Designing a small binder for the acid stress chaperone HdeA

A binder for this site on HdeA from Alphaproteobacteria faces a problem of mixed chemistry. The largely helical surface sets aromatic and aliphatic side chains, which favor burial, beside hydroxyls, amides and carboxylates, which need partners if they give up water. All structures and outcomes here are model predictions, and experiments might show otherwise.

Target sequence: MPMRNSLFVLLSLVMAAGAASAEEASVDLAGIGGRTCAYWLSSRDHRQEGTVWIYGFWSGLNYVAVSSQQDQSKANDATMIAAVEAACKGKPSRILATAAWSAYIDSSGK

Starting binder, 65 residues: SAMPWFNLFAPSESGAKFFVEQFSEEKTRKFFSKEDLKEWGEAFKEQYKDNPELVKKFLAILAKS

The predicted pose of the binder on its target:
Amino acid sequence: MPMRNSLFVLLSLVMAAGAASAEEASVDLAGIGGRTCAYWLSSRDHRQEGTVWIYGFWSGLNYVAVSSQQDQSKANDATMIAAVEAACKGKPSRILATAAWSAYIDSSGK
Amino acid sequence: SAMPWFNLFAPSESGAKFFVEQFSEEKTRKFFSKEDLKEWGEAFKEQYKDNPELVKKFLAILAKS
């Protein structure tokens, strides 16, 4: 899960030494992206963890989009989370990362 | 080129599997140019030559574009 040369969130987890965050009860930001949408939406703590994960994921995608000379998402924070939540409510059994990717593609201006 | 996208997902097997699964959706394939997809097919074959099942799955999905 930790990676240095991918999304910032994923890179942090590849490094293994980056497990020092304590303020969110040591939540594994890369781990919840691999959980279902239902899991993300199942509790306040999971929603908070997944929301932070989504921020990192979309920020990394925007960085890569700009690096590839492609349009980046113009969604603000609230629009970003609402789009992923809507995607998740439509198919609660799918993986959070998949819902976040799907919503990102829809929001990129294409 | 879209190599930054390839370099985002492909370095790890779990990232590569995630990436391959997203390409089952037409809108993911349309987000990228056909030239990008061709370039990735070649890079993916080289990087994951030790996982031919994954490579076969990806190439089959790309053939739909």
């Amino acid at each position: 899960m930790p990676m240095r040369n991918s999304l910032f969130v994923l890179l942090s987890l590849v490094m293994a030494a980056g497990a020092a965050s304590a303020e969110e009860a040591s939540v594994d930001l890369a781990g919840i992206g691999g959980r279902t949408c239902a899991y993300w939406l199942s509790s306040r703590d999971h929603r908070q963890e997944g929301t932070v994960w989504i921020y990192g994921f979309w920020s990394g995608l925007n960085y890569v989009a700009v690096s590839s000379q492609q349009d980046q998402s113009k969604a603000n924070d609230a629009t970003m989370i609402a789009a992923v939540e809507a995607a998740c409510k439509g198919k609660p059994s799918r993986i959070l990362a998949t819902a976040a990717w799907s919503a990102y593609i829809d929001s990129s201006g294409k | 080129s879209a190599m930054p996208w390839f370099n985002l997902f492909a370095p790890s097997e779990s990232g590569a599997k995630f990436f391959v699964e997203q390409f089952s959706e037409e809108k993911t394939r349309k987000f990228f140019s056909k030239e990008d997809l061709k370039e990735w097919g070649e890079a993916f074959k080289e990087q994951y030559k030790d996982n031919p099942e994954l490579v076969k799955k990806f190439l089959a999905i790309l053939a739909k574009s």

Each variant carries substitutions in the binder and is compared with the reference, the best design so far, initially the starting binder.

Does changing proline 4 to glutamate, lysine 27 to arginine and phenylalanine 31 to isoleucine affect binding?

Result: Yes, it is predicted to weaken it. In the reference, Pro4 rests on target Ser67, Lys27 forms a salt bridge with target Asp106, and Phe31 lies against target Ile105 and Lys110. The variant cannot be placed reliably, so its new contacts are unknown.

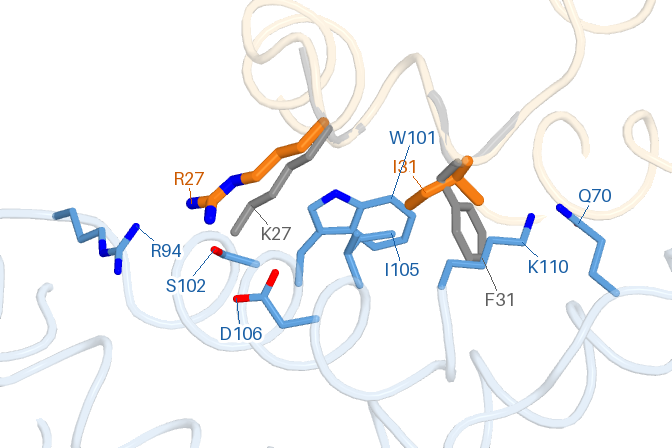
Lysine 27 to arginine and phenylalanine 31 to isoleucine on the reference pose near target Ile105 and Asp106, with old side chains gray, new ones orange and target residues blue. These views use one predicted model apiece and draw its polar contacts as dashes; the discussion ignores those that don't recur across predictions.

What is the binding outcome of leucine 8 to phenylalanine with serine 12 to phenylalanine?

Result: No meaningful shift is predicted, and the reference stays. Phe8 extends the leucine's contact with target Val64 to Gly60 and Leu61, while position 12 still finds no steady partner. The patch appears to accommodate a ring without rewarding it.

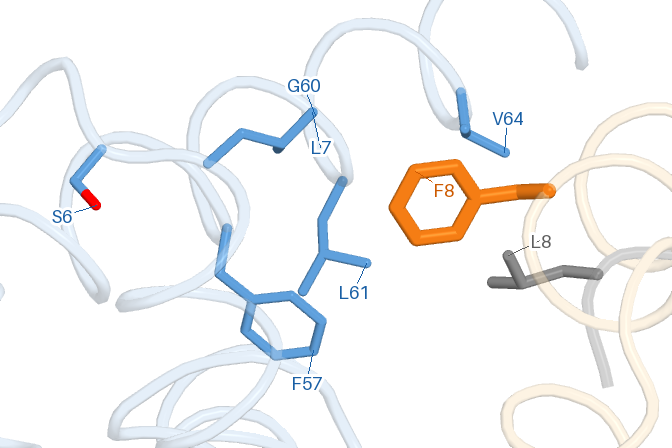
Leucine 8 to phenylalanine, with target Gly60, Leu61 and Val64.

Is proline 11 to glutamine with lysine 27 to glutamate beneficial, detrimental or neutral?

Result: Neutral in the model, so neither is kept. Position 11 stays off the interface. Glu27 loses the salt bridge and puts like charge near target Asp106, but gains a backbone hydrogen bond with target Lys110. The bridge therefore seems dispensable here.

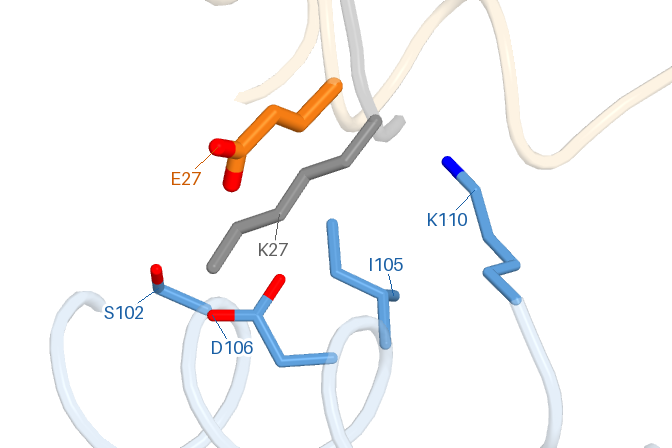
Lysine 27 to glutamate, with target Ser102, Asp106 and Lys110.

Do leucine 8 to proline, glutamine 22 to leucine and lysine 27 to arginine do anything to binding?

Result: Yes, predicted binding weakens greatly, with no dependable pose. Proline may disrupt the first helix where it meets target Val64, and leucine cannot reproduce Gln22's hydrogen bond to target Thr98. Arginine keeps the positive charge but changes its shape.

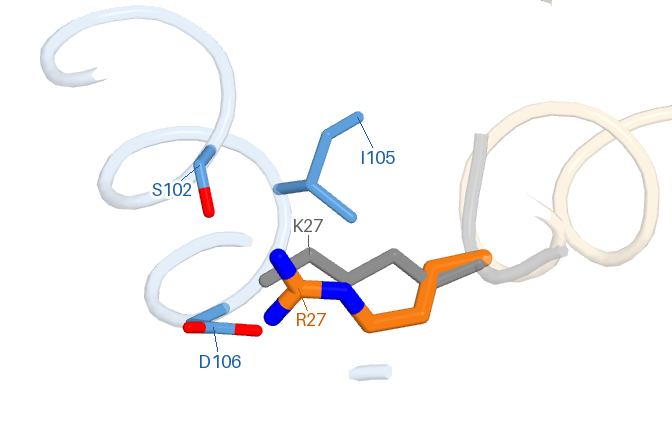
Lysine 27 to arginine on the reference pose, with target Ser102, Ile105 and Asp106.

What follows from serine 12 to aspartate, lysine 27 to leucine and phenylalanine 31 to tryptophan?

Result: A large predicted reduction, and the binder's placement becomes uncertain. Ser12 has no steady contact to lose. Leucine cannot hydrogen-bond to target Ser102 as Lys27 does, and tryptophan may be too bulky beside target Ile105, but these effects cannot be separated.

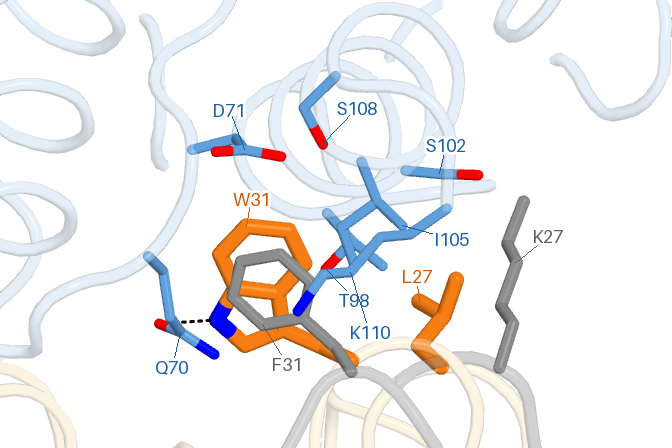
Phenylalanine 31 to tryptophan and lysine 27 to leucine, with target Ser102, Ile105 and Lys110.

Which label suits alanine 2 to methionine, proline 4 to serine and lysine 27 to glutamate: beneficial, detrimental or neutral?

Result: Detrimental, by prediction, and no trustworthy pose emerges. Glu27 is tolerated in an earlier variant, which casts some suspicion on the other two positions, where Ala2 grazes target Ser68 and Pro4 sits against target Ser67.

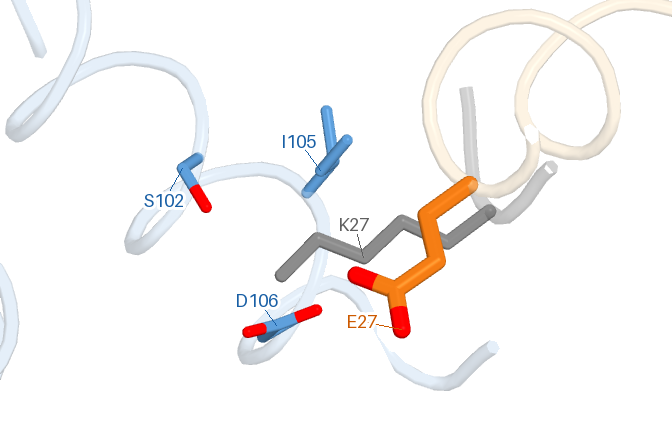
Lysine 27 to glutamate, with target Ser102, Ile105 and Asp106.

Does phenylalanine 9 to tryptophan with phenylalanine 18 to asparagine alter binding?

Result: Yes, modelled binding weakens and the pose is unresolved. Phe9 only brushes target Leu61, whereas Phe18 covers target Phe57, Ala97 and Thr98. A small polar amide is probably a poor replacement on that mostly nonpolar patch.

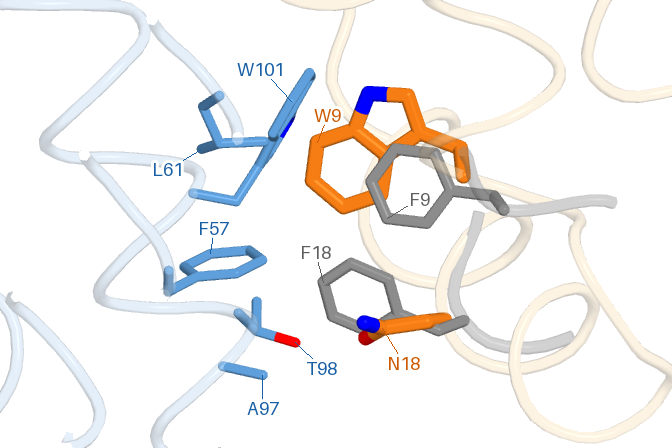
Phenylalanine 18 to asparagine and phenylalanine 9 to tryptophan on the reference pose, with target Phe57, Leu61 and Ala97.

How does binding fare with leucine 8 to isoleucine and phenylalanine 18 to tyrosine?

Result: A reduction is predicted, without a settled pose. Both changes look conservative, but isoleucine branches close to the backbone and may fit target Val64 differently, while tyrosine brings a hydroxyl that may lack a partner near target Phe57.

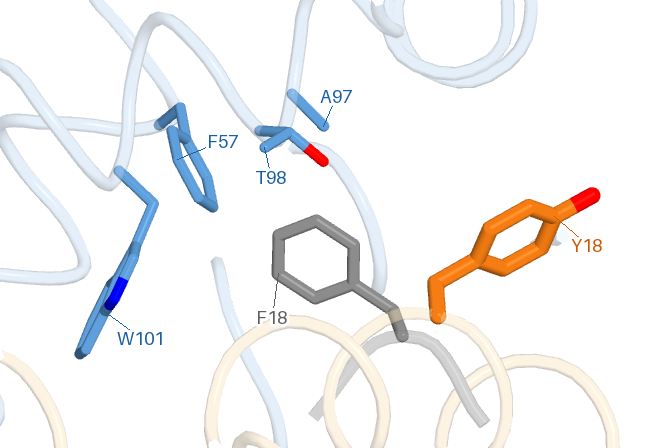
Phenylalanine 18 to tyrosine on the reference pose, with target Phe57, Ala97 and Thr98.

Is leucine 8 to isoleucine with phenylalanine 32 to isoleucine beneficial, detrimental or neutral?

Result: Detrimental in the model, which cannot place the variant securely. The Phe32 ring that meets target Trp101 is gone. Ile8 is shared with the previous variant and could contribute to both losses, though it is never tested alone.

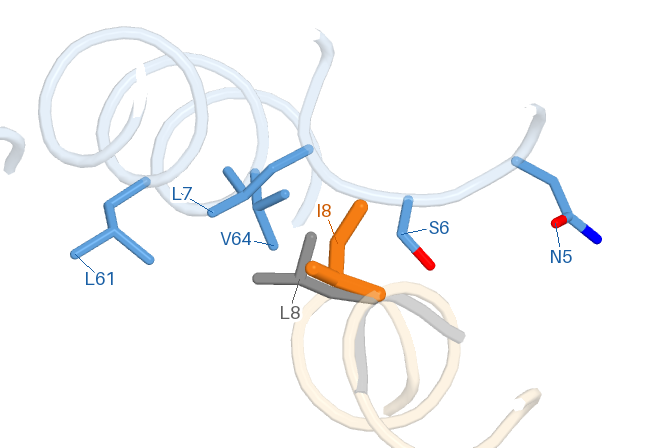
Leucine 8 to isoleucine on the reference pose, with target Leu61 and Val64.

Does serine 12 to alanine with glutamine 22 to phenylalanine make any difference?

Result: Yes, predicted binding is much weaker, with no reliable arrangement. Since Ser12 lacks steady contacts, position 22 is the likelier cause. A rigid ring may not fit where glutamine lies against target Thr98 and Trp101.

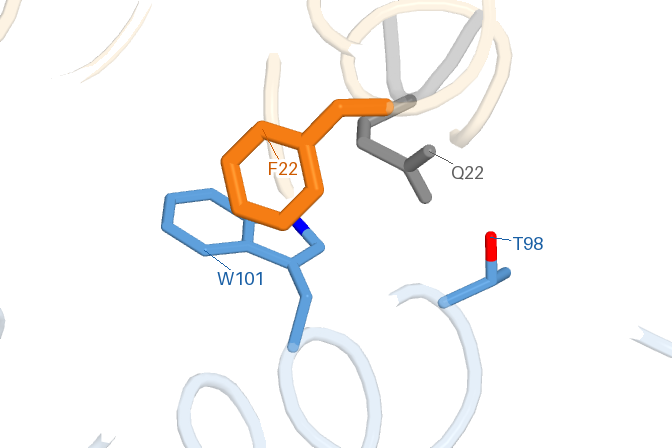
Glutamine 22 to phenylalanine on the reference pose, with target Thr98 and Trp101.

What is the outcome of proline 4 to threonine, glutamine 22 to isoleucine and threonine 28 to valine?

Result: A large computed reduction, and the pose is left in doubt. Valine resembles Thr28 in shape but lacks a hydroxyl to hydrogen-bond with target Trp101. The polar group of Gln22 and the ring of Pro4 disappear too, so blame cannot be assigned.

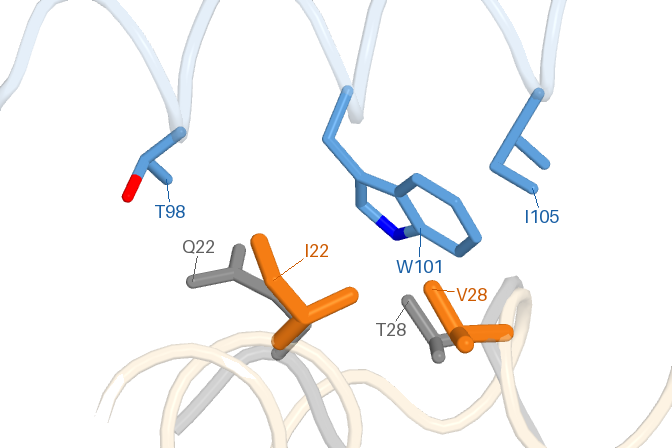
Glutamine 22 to isoleucine and threonine 28 to valine on the reference pose, with target Thr98, Trp101 and Ile105.

Is phenylalanine 6 to valine with phenylalanine 31 to tyrosine beneficial, detrimental or neutral?

Result: Beneficial, by prediction, and this variant becomes the reference. Tyr31 keeps the contact with target Ile105 and leaves Lys110 for Gln70 and Trp101. It makes a backbone hydrogen bond with target Gln70 and bonds to the backbone of target Asp71, presumably through its hydroxyl. Binder Phe9 also settles onto target Leu61. Position 6 has no steady contact either way, making tyrosine the likelier, though unproven, contributor.

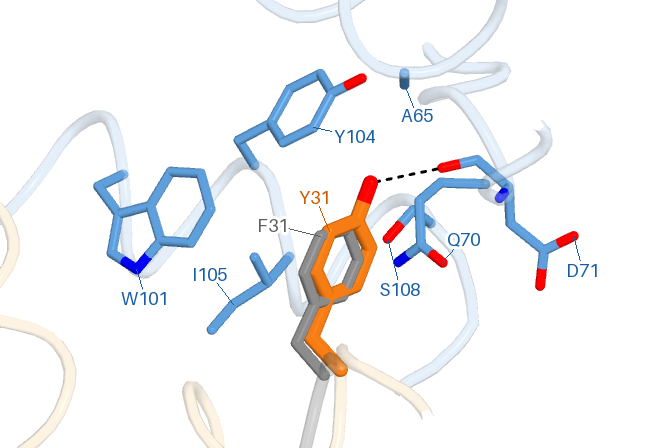
Phenylalanine 31 to tyrosine, with target Gln70, Asp71, Trp101 and Ile105.

Does glutamine 22 to methionine with tyrosine 31 to arginine affect binding?

Result: Yes, it is predicted to weaken it sharply. Met22 touches target Trp101 but loses Thr98. Arg31 still hydrogen-bonds to target Gln70 and Asp71, yet no longer reaches Trp101. The binder shifts, and its Trp5 and Phe9 leave target Leu61, suggesting that those hydrogen bonds cannot make up for lost packing.

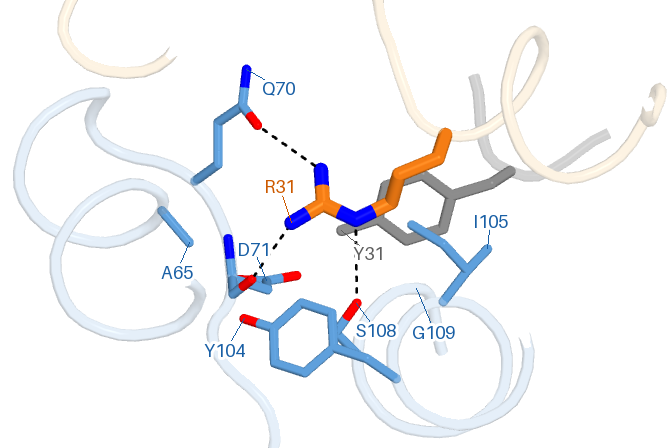
Tyrosine 31 to arginine, with target Gln70, Asp71 and Ile105.

What happens to binding with tryptophan 5 to alanine and glutamine 22 to phenylalanine?

Result: A large predicted reduction, with no credible pose. Trp5 spans target Leu61, Val64, Ala65 and Trp101 and hydrogen-bonds to Ser68, a role a methyl group cannot fill. However, Phe22 accompanies a large loss earlier too, so alanine's share is unknown.

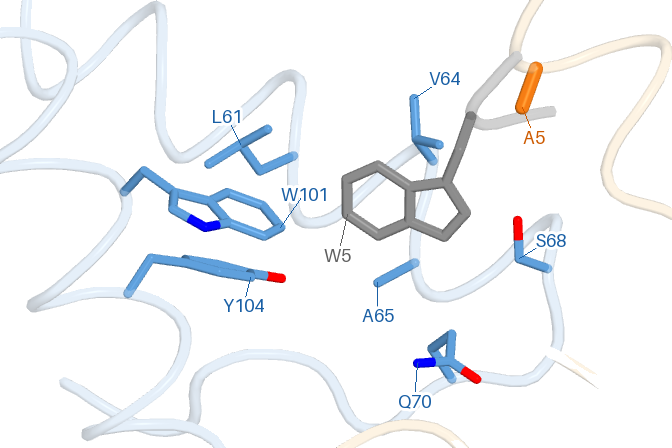
Tryptophan 5 to alanine on the reference pose, with target Leu61, Val64, Ser68 and Trp101.

Are phenylalanine 9 to valine, lysine 30 to glutamate and tyrosine 31 to methionine together beneficial, detrimental or neutral?

Result: Strongly detrimental in the model, and placement is uncertain. Valine may fall short of target Leu61, and methionine lacks the ring and hydroxyl that Tyr31 presents to target Gln70 and Asp71. Lys30 has only a marginal contact with target Lys110 to lose.

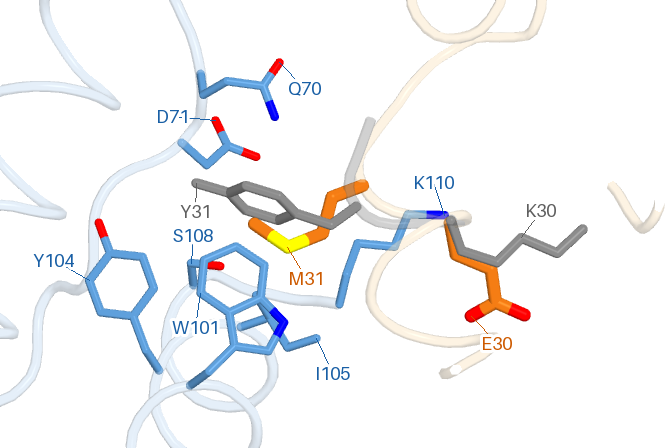
Tyrosine 31 to methionine and lysine 30 to glutamate on the reference pose, with target Gln70, Asp71 and Lys110.

Does phenylalanine 9 to glycine with phenylalanine 19 to methionine change binding?

Result: Yes, predicted binding falls steeply, leaving no clear pose. The substitutions remove the rings touching target Leu61 and Trp101, respectively, and glycine may also loosen the first helix.

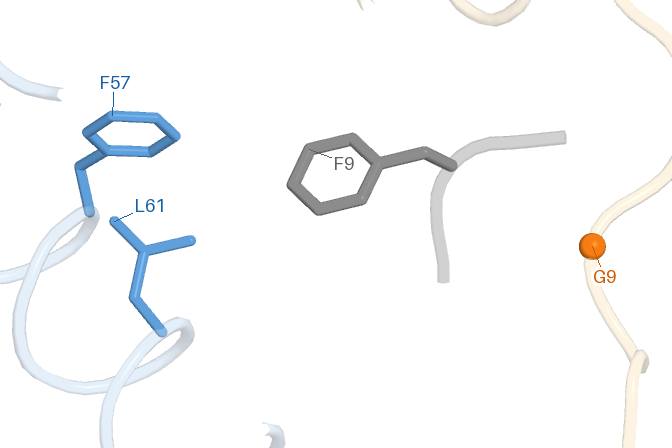
Phenylalanine 9 to glycine on the reference pose, with target Phe57 and Leu61.

What is the binding outcome of tryptophan 40 to phenylalanine, alanine 63 to lysine and lysine 64 to leucine?

Result: A large predicted improvement, and all three are kept. None of these positions steadily touches the target, before or after. Elsewhere, binder Phe9 and Phe18 gain contact with target Trp101 and Tyr31 with target Ser108, while Trp5 leaves target Leu61 and Gln22 loses its hydrogen bond to target Thr98. The binder's helices may pack together differently, but the contacts do not establish a cause.

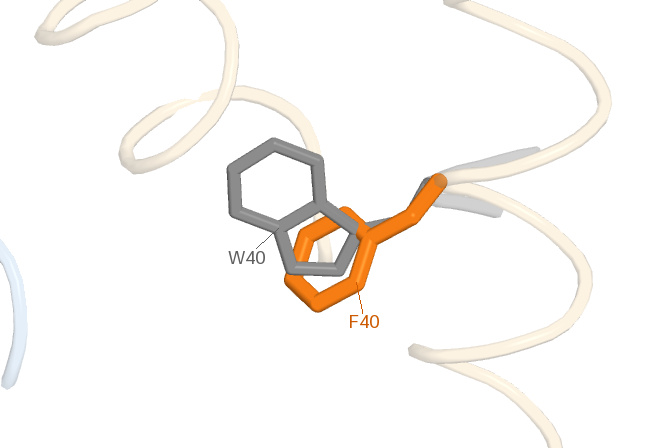
Tryptophan 40 to phenylalanine, with no target residue close enough to draw.

This last variant is the best overall, with a confidently modelled interface and far better predicted binding than the start. It carries Val6, Tyr31, Phe40, Lys63 and Leu64.

Final binder: SAMPWVNLFAPSESGAKFFVEQFSEEKTRKYFSKEDLKEFGEAFKEQYKDNPELVKKFLAILKLS

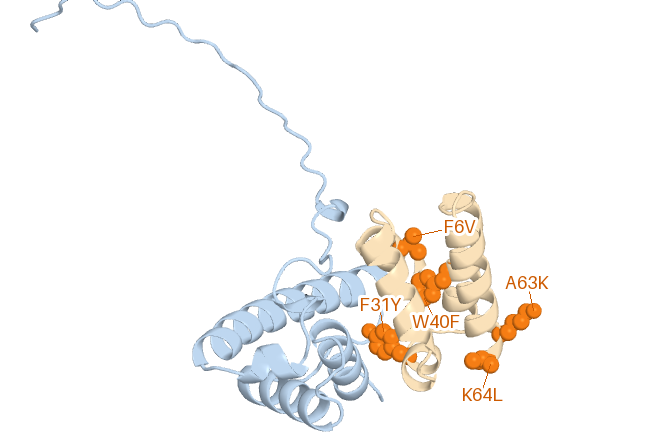
The final complex, with target pale blue, binder pale orange and side chains that differ from the start as orange spheres.

What does this target want? The predictions favor aromatic side chains gathered around target Trp101, supplied by binder Trp5, Phe9, Phe18, Phe19 and Phe32, with Phe9 and Phe18 also covering target Phe57. They favor leucine or phenylalanine at binder position 8 against target Val64, and tyrosine at 31, combining packing on target Ile105 with a bond to the Asp71 backbone. Polar Gln22 and Thr28 appear worth keeping beside target Trp101, as does Pro4 against target Ser67. Lys27 pairs with target Asp106, though that charge seems negotiable.

The predictions discourage shrinking the interface rings, putting isoleucine or proline at 8, or making 22 hydrophobic. Every such replacement of Gln22 accompanies a large loss, even though the final design manages without its bond to target Thr98. Because substitutions always come in groups, these preferences remain inferences, and positions away from the interface deserve attention too.